# Side-chain replacements in a minibinder against a Gordonia DUF2742 protein

The target is a DUF2742 domain-containing protein from Gordonia alkaliphila: MTDPISWEPVRAFVRHRLAGIGPVPDAGSTAWTDLDDDDPQKIASVIRAGERWALEEELRQLDDAKFFAKQAAIDISQALPWAQVAKQIAARNAFYRAHPDLRRKAS

The starting design is a 92-residue minibinder: EEEEEELLELLEELEDIEEQAEAIKKFLKKKKGLSPNDPNVKFLIKFFKKVEKKIESIDDKEVAKELRKKFLKVFVKVLLKSLREYLRRRRR

Modelled complex:
């Protein structure tokens, strides 16, 4: 089994560790870069970016899983013209019911 | 190829749609590590049952029987191909 990423435990940890810290600038923005390296908002911003990454990763994992099964069903549905195949089988069977002497099938 | 024939033979021996669905779930769990609670497994089982029930509703039972054989072959082949592609992409 792969080791999937779960957002909720990360969210809970971040909310606990950053309690009391208000809005922070996005990591890497000009406002963030201008913060003093010792400013608690600077490291908090990076920590929140990590939480955001965990959310995005969980969503990506769900999309990947959903894409696999849905794509497989589409491929199966498109592999044969199923309605036409059913009609061809029925026509062949009706033909051989009317002409049993022509019924020959390689095994 | 070996897994394809194994799963196909297992499904062809079963007449009941629910028994076939359980066999697919067990195969995916044992051979591929996919939980029956995985959204992909639930989706695949729902799709499988929907198609089998539609085939079963065909009045001409000889047509239904032959179409079912073709469906099972395509289902197994595409499922295993899609699984290999999915697992290959996750390793990156």
């Amino acid at each position: 089994m792969t080791d999937p990423i779960s957002w909720e435990p990360v969210r809970a940890f971040v909310r606990h560790r950053l309690a009391g810290i208000g809005p922070v600038p996005d990591a890497g923005s000009t406002a963030w870069t201008d913060l003093d390296d010792d400013d608690p908002q600077k490291i908090a911003s990076v920590i929140r970016a990590g939480e955001r990454w965990a959310l995005e990763e969980e969503l990506r994992q769900l999309d990947d899983a959903k894409f696999f099964a849905k794509q497989a069903a589409i491929d199966i549905s498109q592999a044969l013209p199923w309605a036409q195949v059913a009609k061809q089988i029925a026509a062949r069977n009706a033909f051989y019911r009317a002409h049993p002497d022509l019924r020959r099938k390689a095994s | 190829e070996e897994e394809e024939e194994e799963l196909l033979e297992l499904l062809e021996e079963l007449e009941d749609i629910e028994e076939q669905a359980e066999a697919i779930k067990k195969f995916l769990k044992k051979k591929k590590g996919l939980s029956p609670n995985d959204p992909n497994v639930k989706f695949l089982i729902k799709f499988f049952k929907k198609v089998e029930k539609k085939i079963e509703s065909i009045d001409d039972k000889e047509v239904a029987k032959e179409l079912r054989k073709k469906f099972l072959k395509v289902f197994v082949k595409v499922l295993l191909k899609s699984l290999r592609e999915y697992l290959r992409r996750r390793r990156r």

The site is a largely helical, nonpolar stretch of the target, running from A65 and F68 past I76 to W82 and I89, with charged D64 and R92 at its ends. The binder meets it with helices 3 and 4. Nothing here is measured in a lab: the structures are computed, and every outcome is a prediction drawn from them. Each trial makes replacements in the current lead, initially the starting design.

## Trial 1: F47Y, L79F, S82V

Binder F47 rests against target A73 and I76, while binder S82 touches target F68 and L79 only grazes it. The predicted effect of F47Y, L79F and S82V on binding, judged against the current lead, is a reduction. The variant cannot be placed reliably on the target, so there are no contacts to explain the loss.

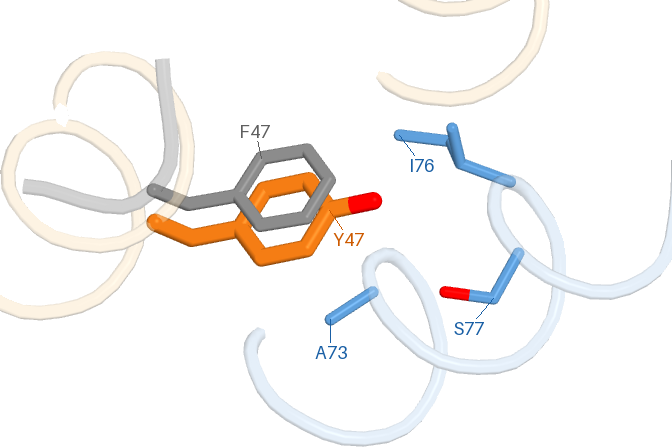
F47Y beside target A73, I76 and S77, with the old side chain gray, the new one orange and target residues blue. Here and below, any dashes link polar atoms that lie close in one sampled model; the text goes by what most predictions agree on, which may be fewer bonds.

## Trial 2: L83N

Binder L83, in helix 4, lies against target F68. L83N produces tighter predicted binding and becomes the current lead. The asparagine has no lasting partner, but binder F43 gains target L62, A65 and K66, while binder N40 lets go of target F68 and A69. The benefit may be indirect, with the smaller, polar residue allowing helix 3 to settle differently.

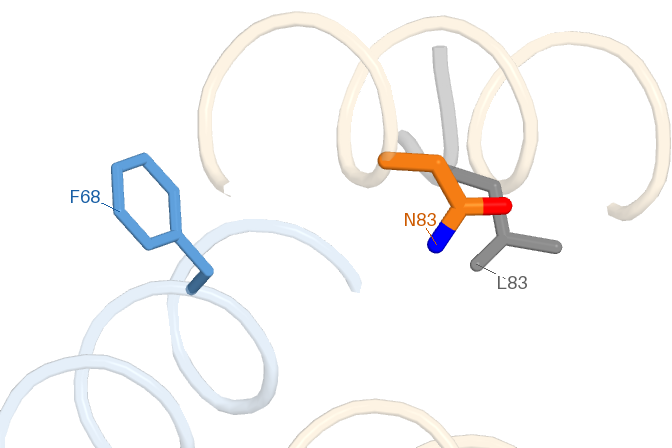
L83N near target F68.

## Trial 3: E19V, F43K, V51M, R89K

Binder F43 covers target L62, A65, K66 and A69, and binder R89 touches target F68 and forms a salt bridge with D64. Binder E19 and V51 have no regular partners. Modelled binding by the E19V, F43K, V51M, R89K variant surpasses that of the current lead, and all four are carried forward.

Binder M51 now reaches target W82, and K89 keeps the salt bridge, while V19 and K43 make no persistent contact. A long, flexible methionine suits an indole ring and could outweigh the lost phenylalanine contacts, though its contribution is not isolated.

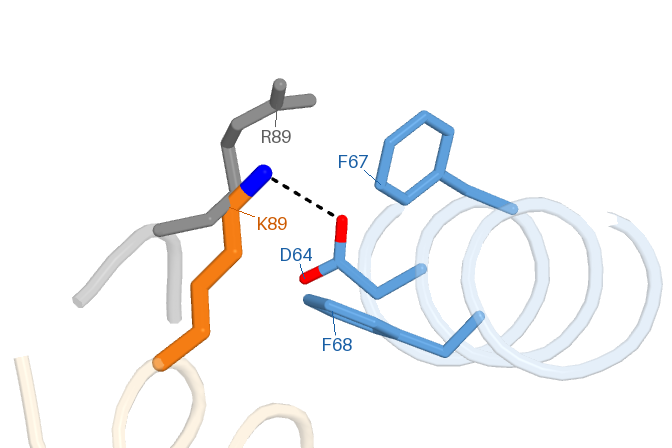
R89K beside target D64, F67 and F68.

## Trial 4: L44M

Binder L44, in helix 3, sits on target A72 and A73. With L44M, the design is predicted to perform far worse than the current lead. Methionine keeps both alanines and adds target I76, but binder F71 and V74 lose that isoleucine. In this background it may disturb the seating of helix 4, although the contacts hardly account for so large a drop.

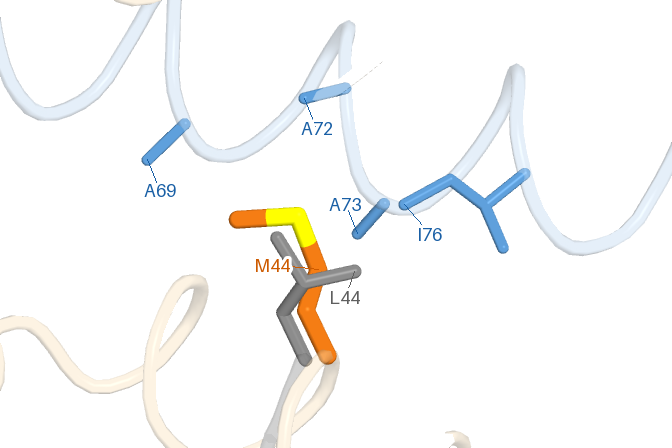
L44M among target A69, A72, A73 and I76, with the old binder laid onto the new pose.

## Trial 5: V41L, E66S, F75I

Binder V41 skims target A69, F75 touches target I76, and E66 leans on target I89 while pairing with target R92. Predicted affinity for the V41L, E66S, F75I variant goes down sharply. Binder L41 meets target A69 and I75 retains target I76, but serine loses both of the glutamate's partners, and binder M51 leaves target W82. The missing salt bridge is one plausible cause.

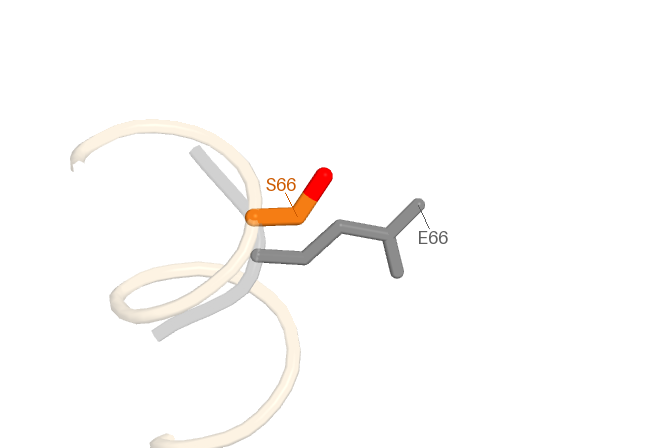
E66S, with the old binder laid onto the new pose and no target residue close enough to draw.

## Trial 6: L34F

Binder L34, in the loop before helix 3, touches target A65. Introduced into the current lead, L34F produces no net change in computed binding and is not kept. The ring spreads over target A65, F68 and A69, but binder R92 now approaches target R60. Repulsion between the arginines may cancel the extra packing.

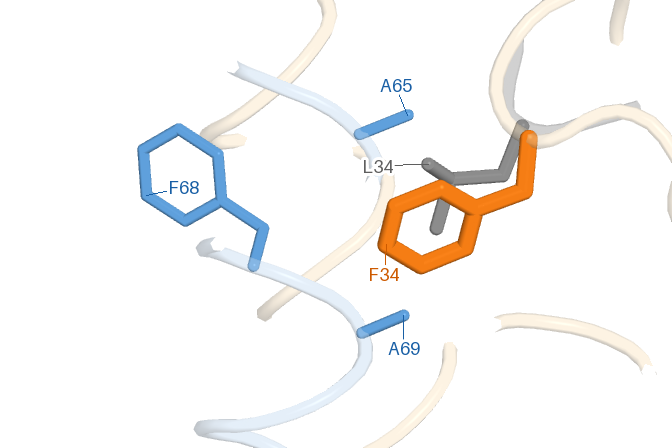
L34F with target A65, F68 and A69.

## Trial 7: E66D, V78G, K89R, R92N

Binder E66 and K89 form the salt bridges to target R92 and D64, respectively. Binder V78 nestles against target A72, D75 and I76, and the binder's own R92 has no stable partner. The predicted effect of E66D, V78G, K89R and R92N is a large reduction in binding.

Arginine preserves the bridge to target D64, but the shorter aspartate loses the one to target R92. Glycine gives up most of the valine's packing and also tends to destabilize helices. Either loss could contribute.

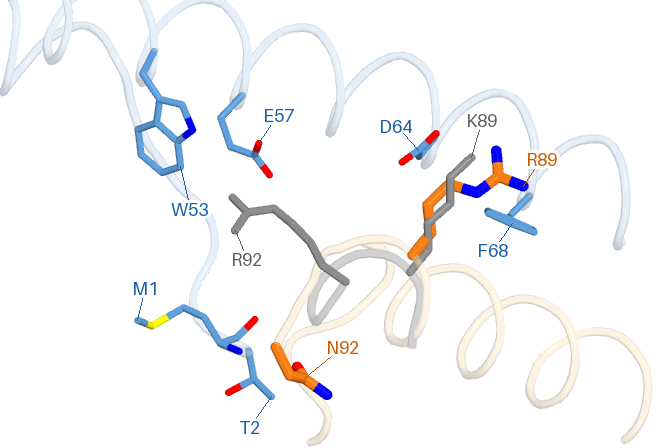
K89R and R92N, with target M1, T2, W53, E57, D64 and F68.

## Trial 8: V74A, V78L, R90K, R92L

Binder V74 sits among target I76, A79 and W82, with V78 a turn along at target A72, D75 and I76. Binder R90 hydrogen-bonds to target T2 and touches P4 and Q61, while binder R92 is unengaged. Together, V74A, V78L, R90K and R92L produce much looser predicted binding.

Alanine retains only target W82, the leucine at 78 loses target A72, and lysine keeps only a bond to the target T2 backbone. The compact valines probably fit this surface better, though the loss cannot be pinned on them alone.

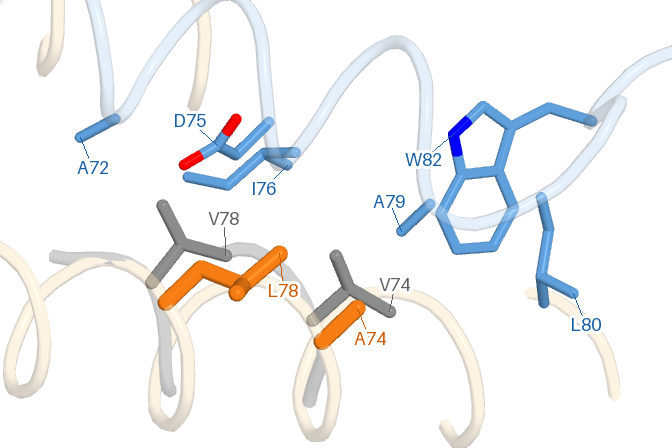
V78L and V74A along target A72, D75, I76, A79, L80 and W82.

## Trial 9: V63I, E85M, Y86F

Binder V63 contacts target A86, I89 and A90. Farther along helix 4, E85 touches target F68, and Y86 lies across target D64, A65 and F68. Modelled binding by the V63I, E85M, Y86F variant trails far behind that of the current lead.

The binder shifts: its F86 moves to target F67, F68 and Q71, M85 disengages, and I63 trades target A86 for N93. The tyrosine hydroxyl may suit the polar edge near target D64, but either of the other replacements could also drive the movement.

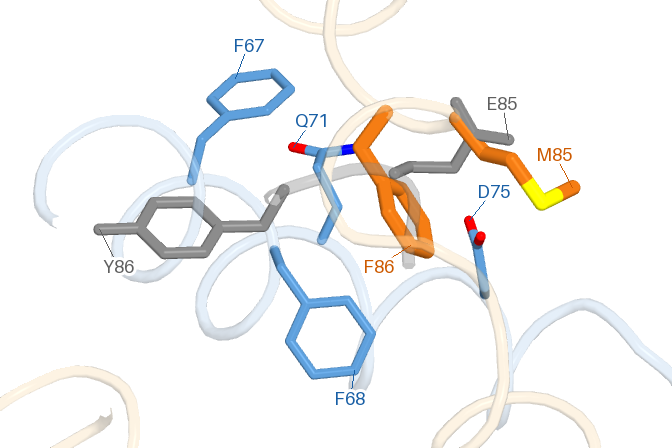
Y86F and E85M near target F67, F68, Q71 and D75, with the old binder laid onto the new pose.

## Trial 10: L34V, N40L, F47I

Binder L34 touches target A65, N40 target K66, and F47 target I76. The L34V, N40L, F47I form is predicted to perform better than the current lead and takes its place.

Binder L40 covers target A65, F68 and A69, I47 sits on target A69 and A73, and V34 withdraws to brush target T2. Binder P39 and K43 also engage, while L44 loosens its hold. Alanines leave room for a neighbouring helix to come close, so aliphatic side chains here plausibly give a snugger fit. The credit belongs to the set.

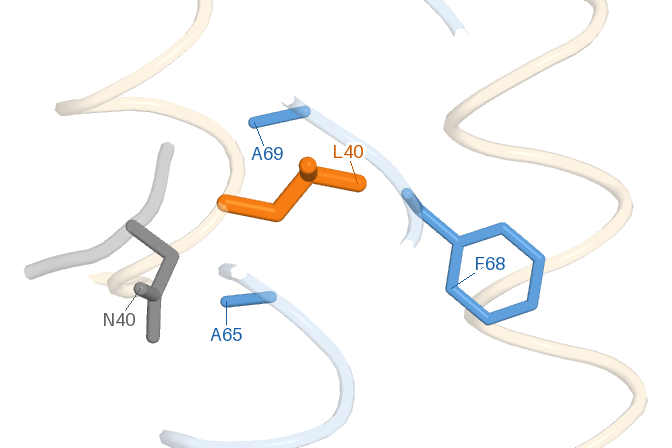
N40L against target A65, F68 and A69, with the old binder laid onto the new pose.

## Trial 11: G33H, P39W, Y86W, K89M

Binder G33 grazes target T2, and P39 meets target L62 and A65. Binder Y86 and K89 both contact target D64 and F68, the lysine through a salt bridge to the aspartate. With G33H, P39W, Y86W and K89M, predicted affinity goes down.

Binder W86 keeps the tyrosine's partners, H33 has none, and M89 cannot pair with a charge. Binder W39 moves toward target E58, Q61 and L62, and both it and L40 are now off target A65. Bulk at the start of helix 3 or the lost charge may be responsible.

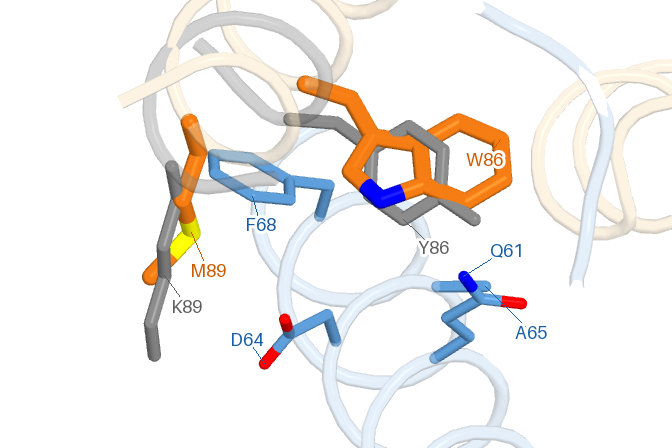
Y86W and K89M with target Q61, D64, A65 and F68.

## Trial 12: K70P

Binder K70 lies along target L80 and V85. Introduced into the current lead, K70P produces essentially no predicted change in binding and is set aside. Proline only brushes target L80 and W82, and binder M51 and L67 move from target W82 to I76 and I89, respectively. The new packing may compensate, though such tolerance of a mid-helix proline deserves caution.

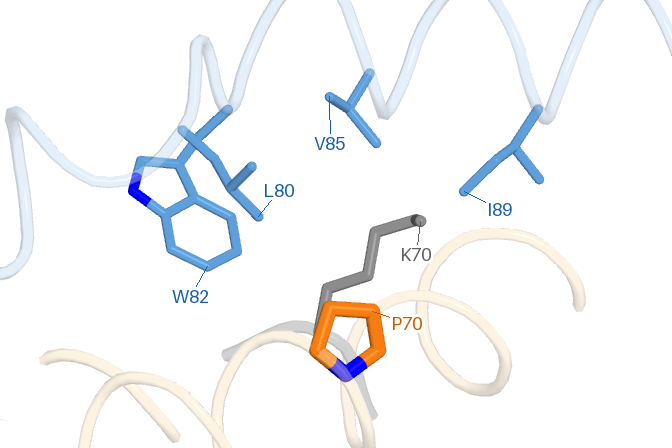
K70P near target L80, W82, V85 and I89.

## Trial 13: K43L, L44M, K89Y

Binder K43 now spans target A65, K66 and A69, L44 barely reaches target A72, and K89 pairs with target D64. The predicted effect of K43L, L44M and K89Y is neutral, so the current lead stays.

Leucine keeps the same partners, methionine meets target A72, and tyrosine covers target D64 and F68 without a salt bridge. That bridge therefore seems dispensable in this combination. L44M does not repeat its earlier large loss, perhaps because helix 3 has since been repacked.

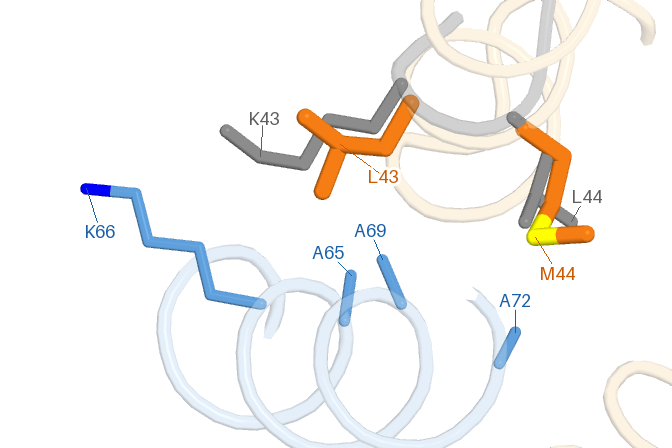
K43L and L44M facing target A65, K66, A69 and A72.

## Trial 14: S35Y, P39V, K70W

Binder S35 hovers by target T2, D3 and P4, P39 touches target L62 and A65, and K70 touches target L80 and V85. S35Y, P39V and K70W produce far looser predicted binding.

Tyrosine settles on target D3 and P4, valine moves to target A65 and K66, and tryptophan keeps only target V85. Binder L40 loses target A65 and F68, suggesting that helix 3 has slipped from its seat.

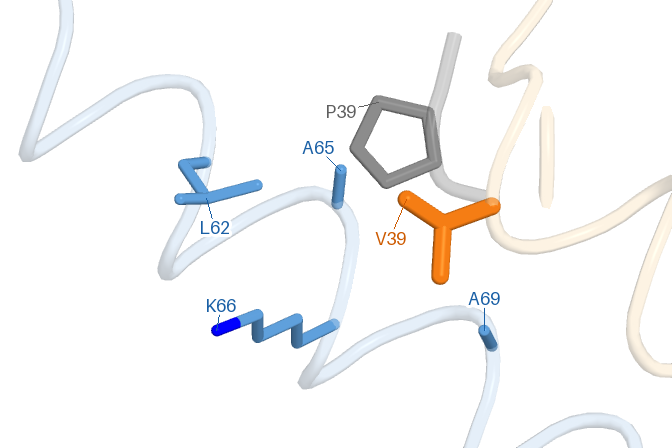
P39V near target L62, A65, K66 and A69, with the old binder laid onto the new pose.

## Trial 15: K32L, L44M, S82T

Binder K32 has no consistent partner, L44 skims target A72, and S82 hydrogen-bonds to the backbone of target F68. Modelled binding by the K32L, L44M, S82T variant resembles that of the current lead, which is retained. Leucine stays unengaged and methionine again meets target A72. Threonine exchanges the hydrogen bond for packing against target F68 and A72, possibly an even trade.

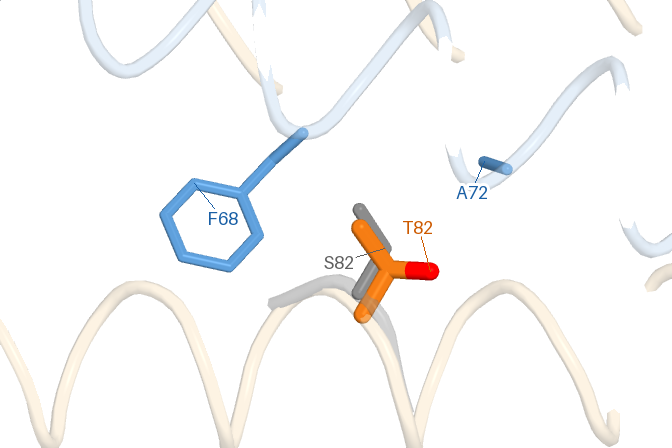
S82T beside target F68 and A72.

## Trial 16: L67K

Binder L67 fits against target W82 and V85. The L67K form is predicted to perform worse than the current lead. Lysine still touches target W82 and bonds to its backbone, but loses V85. Binder V63 also leaves target A86 and A90, and binder E66 leaves target I89. The new hydrogen bond probably cannot repay placing a charge in this nonpolar patch.

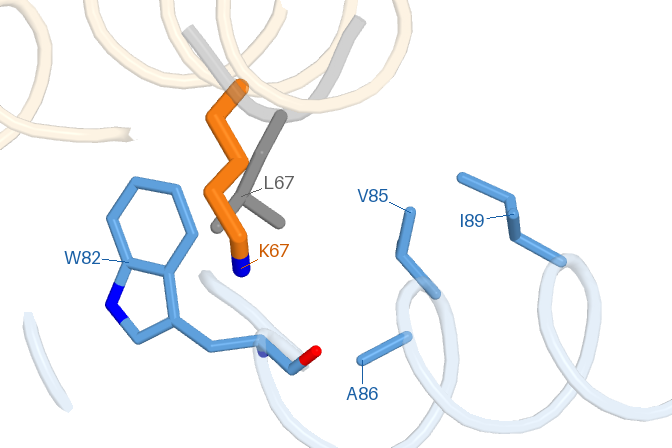
L67K among target W82, V85, A86 and I89.

## Trial 17: L40F, E85A, L87W

Binder L40 covers target A65, F68 and A69, E85 touches target F68, and L87 has no regular contact. Predicted affinity for the L40F, E85A, L87W variant stays about the same, and it is not adopted. Phenylalanine loses target A69, alanine keeps target F68, and tryptophan reaches target T2. Binder R90 gains a hydrogen bond to target Q61 as S82 loses its own, so gains and losses may balance.

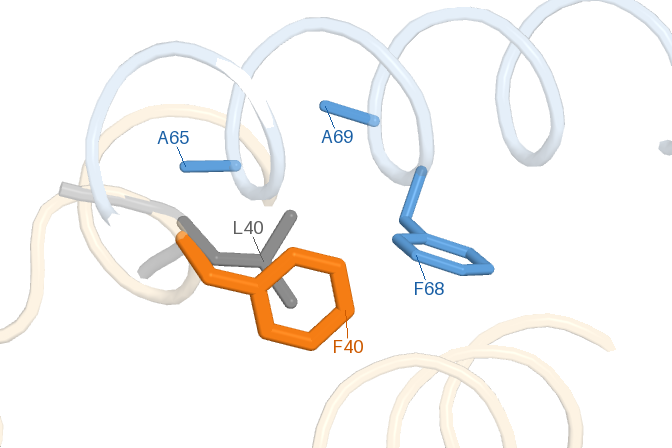
L40F against target A65, F68 and A69.

## The final design

The best design overall comes from trial 10 and carries E19V, L34V, N40L, F43K, F47I, V51M, L83N and R89K. Its interface is confidently modelled, and it is predicted to bind far better than the start.

Its sequence is: EEEEEELLELLEELEDIEVQAEAIKKFLKKKKGVSPNDPLVKKLIKIFKKMEKKIESIDDKEVAKELRKKFLKVFVKVLLKSNREYLRKRRR

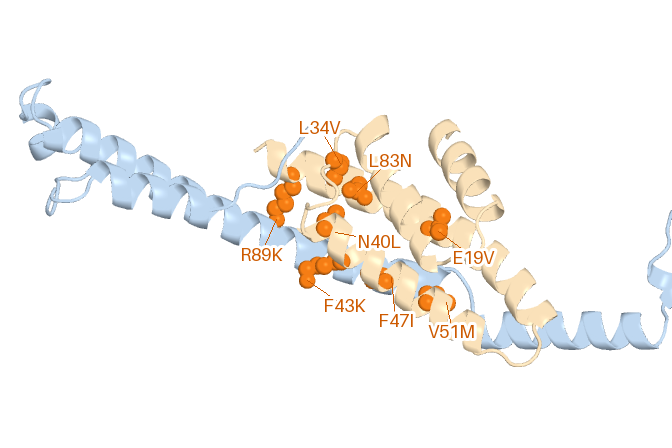
The final complex, with the target pale blue, the binder pale orange and side chains that differ from the start as orange spheres.

## What this target wants from a binder

The predictions favor close nonpolar packing from both helices. On binder helix 3, that means proline at 39, leucine at 40 and isoleucine at 47 along target L62, A65, F68, A69 and A73, with methionine at 51 reaching target W82. Lysine or leucine serves at binder position 43.

On helix 4, they favor keeping binder V63, L67, F71, V74, F75 and V78 over the target's hydrophobic surface from A72 and I76 through W82 to I89. Around target F68, they favor a small hydroxyl side chain at binder 82, asparagine over leucine at 83, and tyrosine at 86.

Salt bridges border this core: binder D60, E66, K81 and K89 pair with target R97, R92, D75 and D64, respectively. Both variants that shorten binder E66 fare far worse, whereas K89 appears more replaceable.

The predictions argue against lysine at binder 67 and, depending on background, methionine at 44. More tentatively, since these replacements come in groups, they disfavor shortening E66 or changing the binder's P39, V74, V78 or Y86. Extra contacts alone are a poor guide, because a side chain that reaches farther can cost its neighbours their packing.